Tuning an antibody against a DUF4031 protein

The target is a DUF4031 domain-containing protein from Actinomycetes: MTVYVDNARIPARVGRHATTWSHLFADTQDELHAFAARLGLRRSWFQDPVKIGKPFKARPGSRAAENWHYDVTESKRAQAVRLGAVEVSWRDAVAIINARYQAGQGAESEMEKQA

The starting antibody Fv, with its heavy chain (HC) and light chain (LC) each numbered sequentially, is: VH: QVQLVQSGAEVKKPGASVKVSCRASGYTFTEYYIHWVRQAPGQGLEWMGWSHPDVGKTNYTQKFQGRVTLTTDTSINTAYMELSRLRPDDTAVYYCARGPKIGFIGSLLEPWGQGTLVTVSS VL: QSVLTQPPSASGSPGQSVTISCTGTSNDVVLLYYISWYQHHPGKAPKLMIYEVDERASGVPDRFSGSKSGNTASLTVSGLQAEDEADYYCNSNEDYDTLVFGGGTKLTVL

Every structure and outcome here comes from computation, and none from a lab measurement.

Should I expect LC Y33→D and Y34→L to change binding? Both tyrosines sit in CDR-L1: Y33 rests on the target's V94 and N98, hydrogen bonding to the latter, and Y34 lies against its W90 and V94. Predicted binding stays intact, and the starting design remains the current lead. D33 keeps only a contact with N98, while L34 covers both old partners, suggesting that an aliphatic side chain can serve this greasy helical surface too.

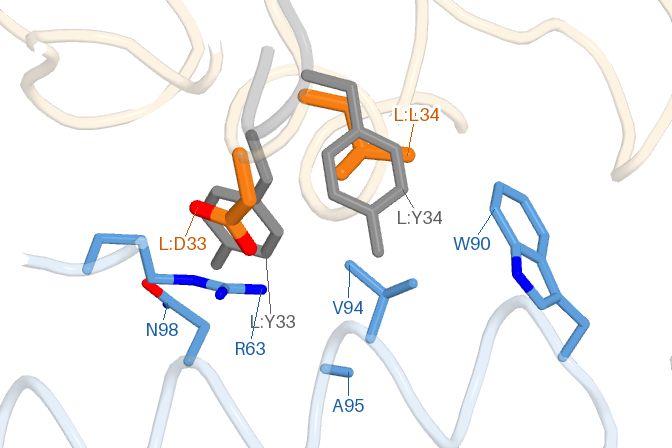
LC Y33→D and Y34→L near the target's W90, V94 and N98, with old side chains gray, new ones orange and target residues blue. Only one of the repeated predictions is pictured each time, with dashes for its possible hydrogen bonds; the text follows the consensus of the predictions, so the two can differ.

Does LC Y33→N with A57→F sacrifice binding strength? Y33 again gives up its place on the target's V94 and N98, while A57, in CDR-L2, only grazes the target's F56. No, predicted strength is preserved, and the lead stands. N33 hardly reaches the target, but F57 settles against F56. The new aromatic contact may offset the loss, or neither may matter much.

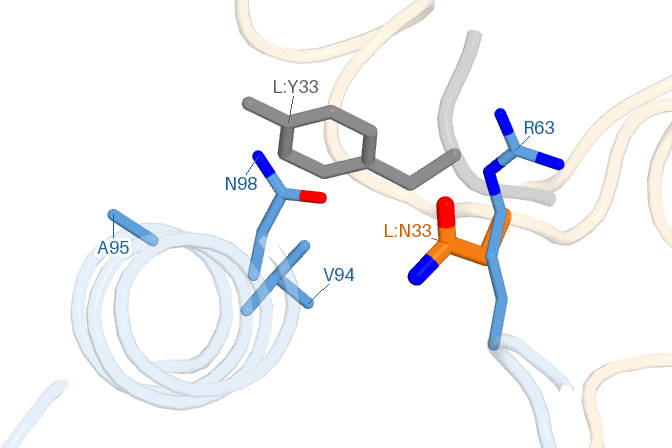
LC Y33→N beside the target's R63, V94 and N98.

Do HC I105→L and LC L31→F affect how the antibody binds? I105, in CDR-H3, has no consistent partner, and L31, in CDR-L1, brushes the target's R91. They don't appear to change predicted strength, so neither is kept. L105 meets the target's N67, V94 and I97, while F31 stays peripheral. Hydrogen bonds to the target's N98 and R91 disappear elsewhere, perhaps cancelling the gain.

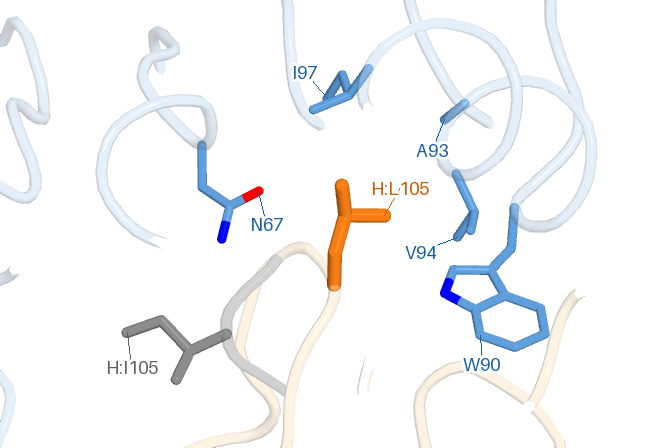
HC I105→L among the target's N67, V94 and I97, with the old binder overlaid on the new pose.

Should I expect HC F104→V to leave binding intact? This CDR-H3 ring nestles among the target's H23, F25, N67, H69 and I97. Yes, the prediction is about level, and the lead is unchanged. Of those five, valine keeps only H23. Neighboring HC I105 picks up the target's N67 and LC Y96 reaches its D6, which may compensate.

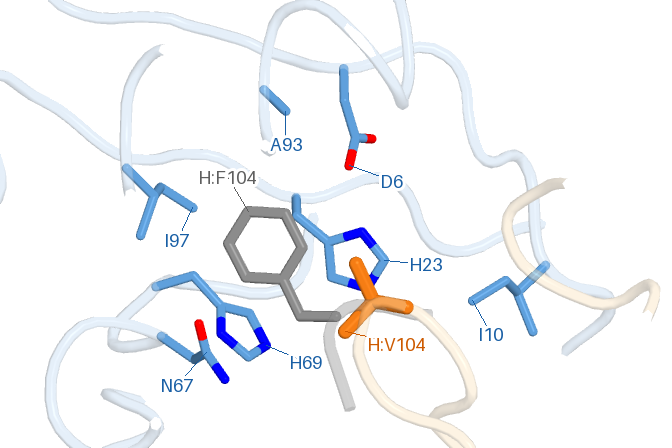
HC F104→V near the target's H23, N67, H69 and I97.

Does HC F104→V cost strength when paired with HC L108→R? F104 fills the pocket just described, and L108, further along CDR-H3, leans on the target's P55 and F56. Yes, predicted strength falls, and the pair is dropped. V104 now lies against the target's K54, and R108 only skims K54, P55 and F56. Since valine alone is tolerated, suspicion falls on the arginine or the combination: a positive charge likely fits poorly on a nonpolar patch beside a lysine.

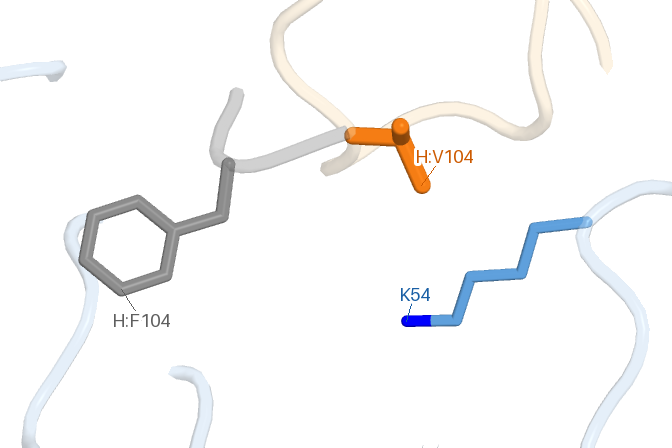
HC F104→V by the target's K54, with the old binder overlaid on the new pose.

Is binding affected by HC Y33→H and F104→W? HC Y33, in CDR-H1, just reaches the target's I10, while F104 occupies the pocket around its H23 and F25. Not noticeably, by the prediction, and the lead holds. H33 has no steady partner, while W104 retains all five pocket contacts and adds the target's D6. There seems to be room for a larger ring, with no evident reward.

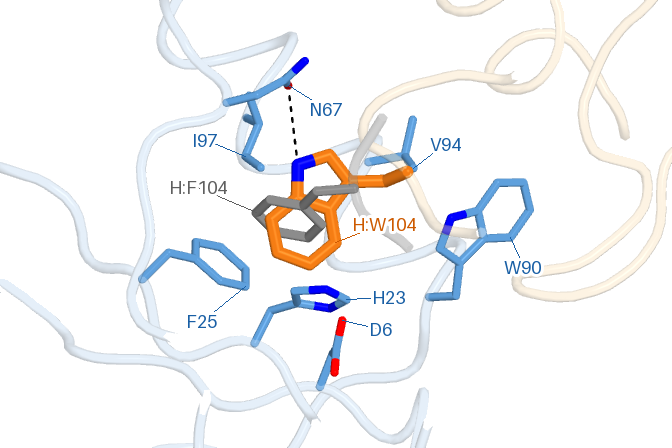
HC F104→W among the target's D6, H23, F25, N67 and I97.

Should I expect LC Y51→V to change binding? This framework tyrosine rests against the target's F56. Modelled binding stays intact, so the lead keeps its tyrosine. Valine still touches F56, and nearby HC E31 gains a salt bridge to the target's K54. A small hydrophobic side chain apparently suffices here.

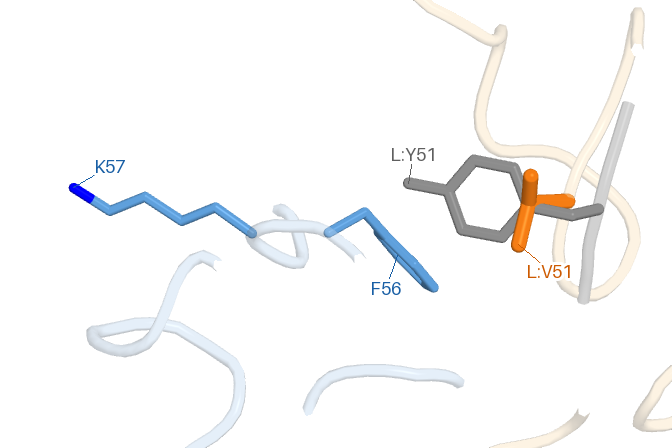
LC Y51→V near the target's F56 and K57.

Do HC D54→F and L108→Y sacrifice strength? D54, in CDR-H2, hydrogen bonds through its backbone to the target's R13, and L108 covers the target's P55 and F56. No, computed strength holds, and the lead stays. F54 lies along R13, and Y108 meets K54 and P55, hydrogen bonding to the K54 backbone. Meanwhile HC F104 loses the target's H23 and F25, so contact seems to be redistributed rather than added.

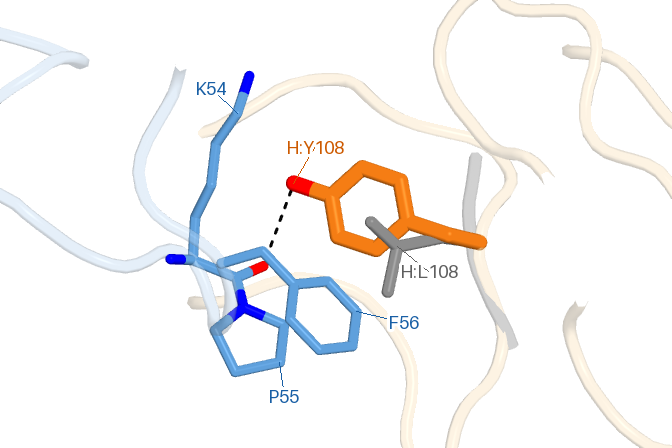
HC L108→Y against the target's K54, P55 and F56.

Does LC S58→E affect binding? This CDR-L2 serine sits at the rim, glancing off the target's F56. It doesn't appear to in the model, and it is not kept. Glutamate is just as marginal, probably leaving its charge in solvent. LC D54 loses its salt bridge to the target's R59 at no evident net cost.

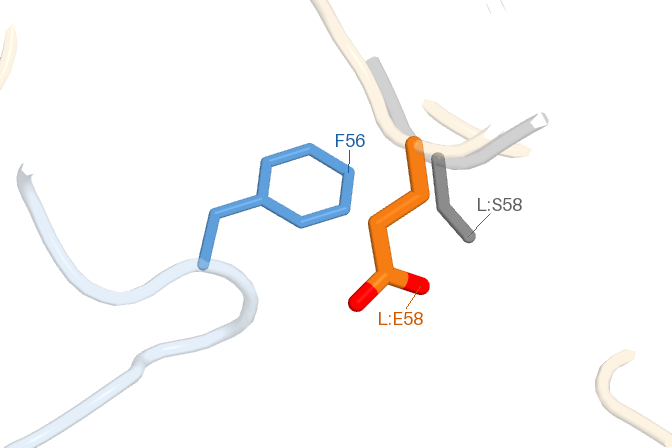
LC S58→E beside the target's F56.

Should I expect LC D28→G and S58→G to leave binding intact? D28, in CDR-L1, forms a salt bridge with the target's R91, while S58 grazes its F56. Yes, predicted binding is much the same, and the lead carries on. G28 loses touch with the target, and G58 remains at the edge. The bridge seems dispensable, as charge pairs exposed to water often are.

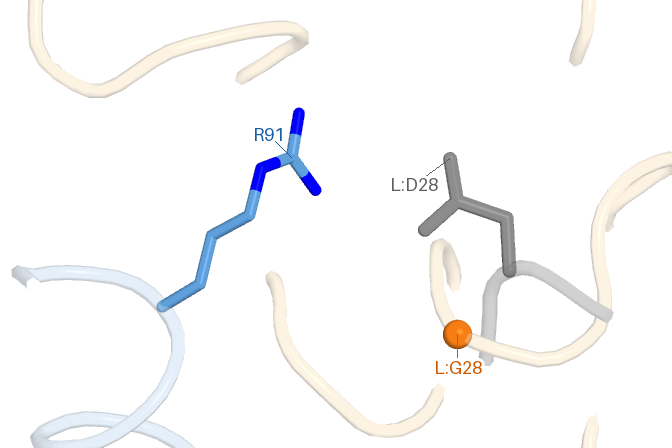
LC D28→G near the target's R91.

Does LC E52→A sacrifice strength? This CDR-L2 glutamate makes a salt bridge with the target's R63, touches its A64 and hydrogen bonds to its N67. No, predicted strength improves, and this becomes the current lead. Alanine only brushes R63 and A64, but LC V53 now presses on R63 and HC Y32 on the target's P55. Perhaps the glutamate costs more to strip of water than its bonds repay, or its bulk prevents a closer fit.

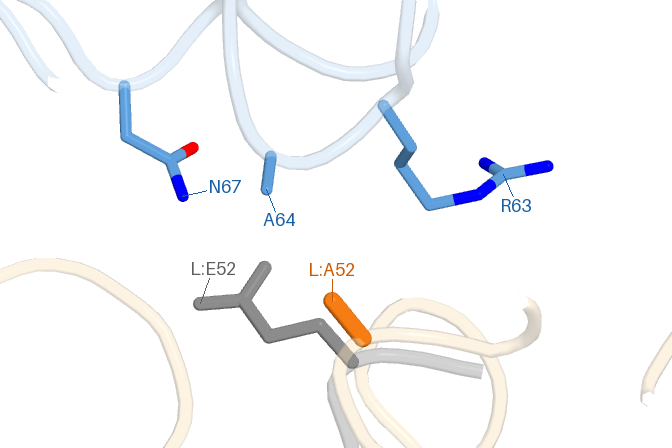
LC E52→A beside the target's R63, A64 and N67.

With A52 in place, does LC S58→M affect binding? The serine still has only a passing contact with the target's F56. The model suggests not, so the lead stands. Methionine engages F56 no further. With glutamate and glycine also tolerated, this position looks too peripheral to matter.

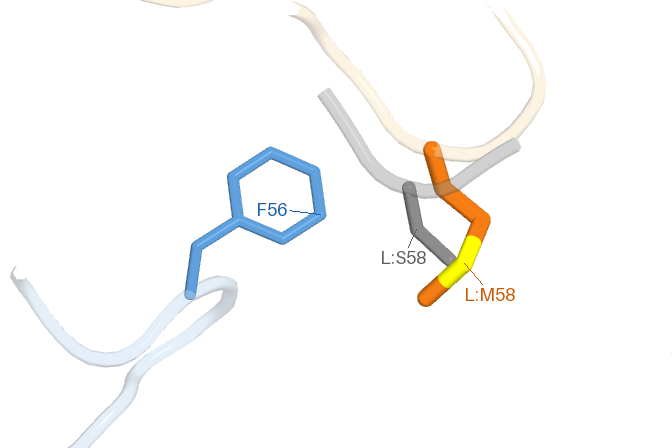
LC S58→M near the target's F56.

Should I expect LC Y51→R and E55→M to change binding? Y51 rests on the target's F56, while E55, in CDR-L2, makes a salt bridge to its R59 and a hydrogen bond to its S62. Yes, predicted binding is far worse, and both are discarded. R51 still touches F56, but M55 loses both polar bonds, and HC Y32 and E110 lose the target's P55 and F56. Adding a positive charge and removing a negative one probably suits this basic loop badly, though the two effects can't be separated.

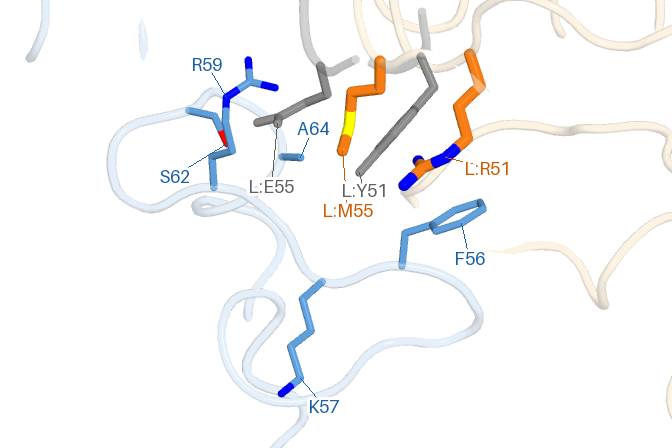
LC Y51→R and E55→M near the target's F56, K57, R59 and S62.

Do HC F104→H and LC Y33→D sacrifice strength? In the current lead, F104 contacts its five pocket partners plus the target's A93, and Y33 lies on the target's V94 and N98. Yes, predicted strength drops, and the lead is retained. H104 loses H69 and A93, while D33 keeps both partners and adds a salt bridge to the target's R63. Valine and tryptophan are tolerated at 104, so histidine's polarity may be the trouble. Still, D33 was tolerated only in a different background and could share the blame.

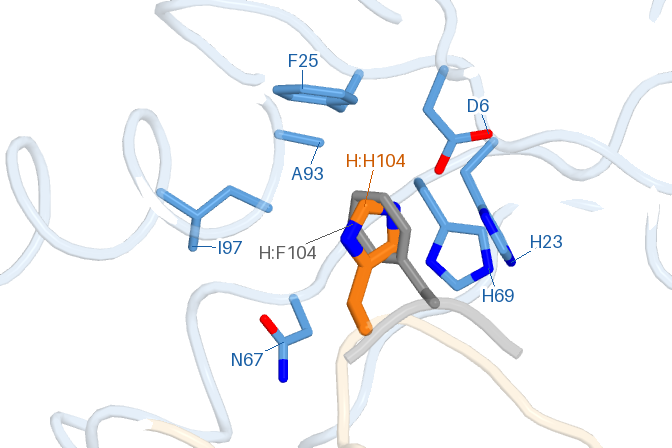
HC F104→H among the target's H23, F25, N67, H69 and I97.

Do LC D95→N and Y96→F affect binding? In CDR-L3, D95 skims the target's W90, while Y96 lies against its A8, I10 and W90 and hydrogen bonds to the A8 backbone. They don't appear to shift the prediction, and neither is adopted. N95 stays marginal, and F96 keeps all three contacts without the hydrogen bond. The ring probably matters more than its hydroxyl.

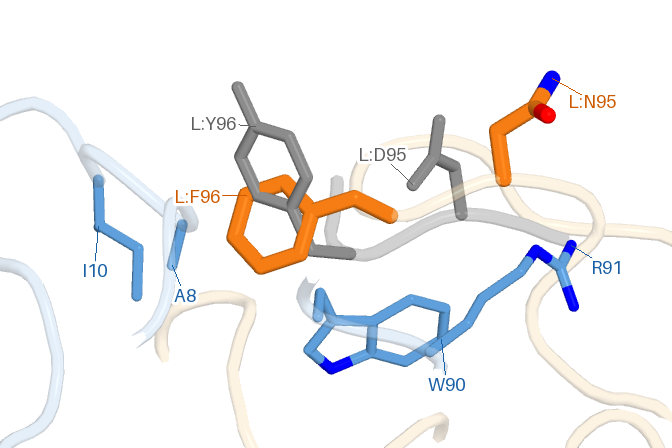
LC D95→N and Y96→F near the target's A8, I10, W90 and R91.

Should I expect HC G103→R and LC Y51→H to leave binding intact? G103, in CDR-H3, sits lightly by the target's I10, H23 and W90, and Y51 rests on its F56. No, computed binding weakens, so the lead stays. R103 finds no firm partner and H51 keeps F56, while HC F104 loses the target's H69 and HC Y32 its P55. A bulky arginine may disturb a loop shaped by glycine, though the more polar ring at 51 could also contribute.

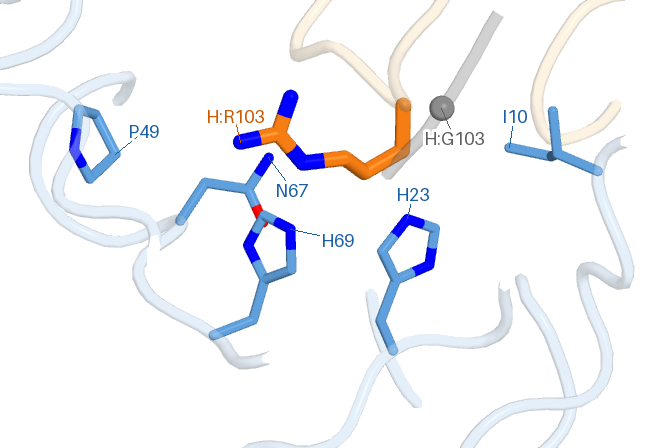
HC G103→R near the target's H23, P49, N67 and H69.

Do HC P100→I and LC E94→L sacrifice strength? P100, in CDR-H3, grazes the target's K54, and E94, in CDR-L3, hydrogen bonds through its backbone to the target's R91. No, predicted strength improves, and the pair joins the lead. I100 sits against the target's P55, while L94 only brushes W90 and R91. HC I102 now reaches the target's A64, and HC I105 gains packing and a backbone hydrogen bond with W90, although a few contacts, including HC L108 on P55, are lost. Removing proline may let CDR-H3 settle differently, but neither mutation is tested alone.

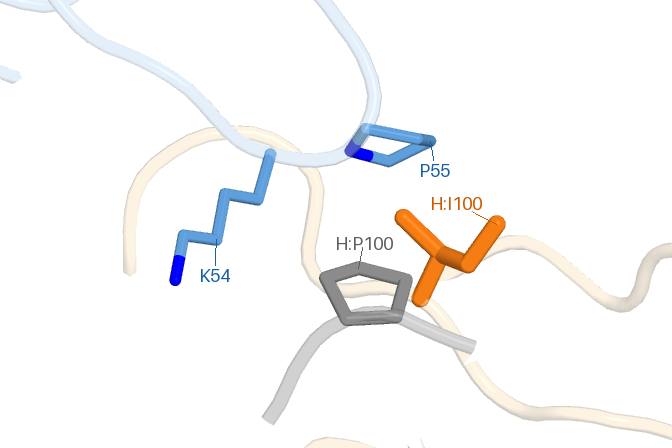
HC P100→I beside the target's K54 and P55.

The best design overall carries LC E52→A, HC P100→I and LC E94→L. It is predicted to bind far better than the start, with a confidently modelled interface.

Its sequence is: VH: QVQLVQSGAEVKKPGASVKVSCRASGYTFTEYYIHWVRQAPGQGLEWMGWSHPDVGKTNYTQKFQGRVTLTTDTSINTAYMELSRLRPDDTAVYYCARGIKIGFIGSLLEPWGQGTLVTVSS VL: QSVLTQPPSASGSPGQSVTISCTGTSNDVVLLYYISWYQHHPGKAPKLMIYAVDERASGVPDRFSGSKSGNTASLTVSGLQAEDEADYYCNSNLDYDTLVFGGGTKLTVL

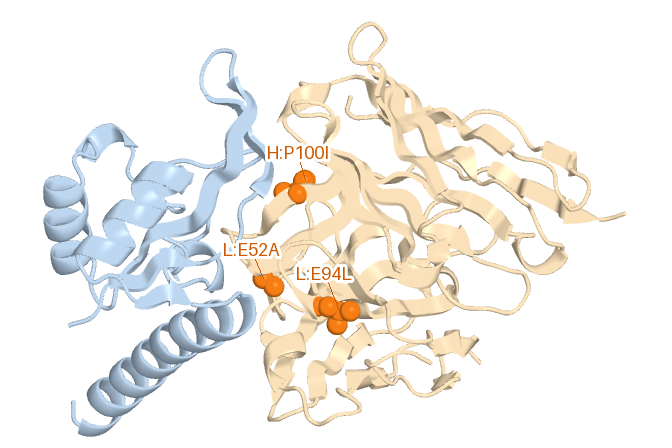
The final complex, with the target pale blue, the binder pale orange and side chains that differ from the start as orange spheres.

So what does this target want? The predictions favor nonpolar coverage of three areas. HC F104 fills the pocket formed by the target's H23, F25, N67, H69 and I97, where valine and tryptophan also pass. HC I105 and LC V30, L31, Y33 and Y96 cover the helix bearing the target's W90 and V94. HC Y32 and I100 and LC Y51 meet the target's P55 and F56. Off to one side, CDR-H2 holds the target's strand from P11 to R13.

The predictions also favor small, neutral alanine over glutamate at LC 52, with acidic residues elsewhere facing the target's basic ones: LC E55 with R59, LC D54 with R63, HC E31 with K54 and HC D54 with R13. Not every salt bridge earns its place, as LC D28 suggests, and LC 58 seems free to vary. The changes to avoid are arginine at HC 103, HC 108 or LC 51, histidine at HC 104 or LC 51, and loss of the acid at LC 55, bearing in mind that each is seen only as half of a pair predicted to weaken binding.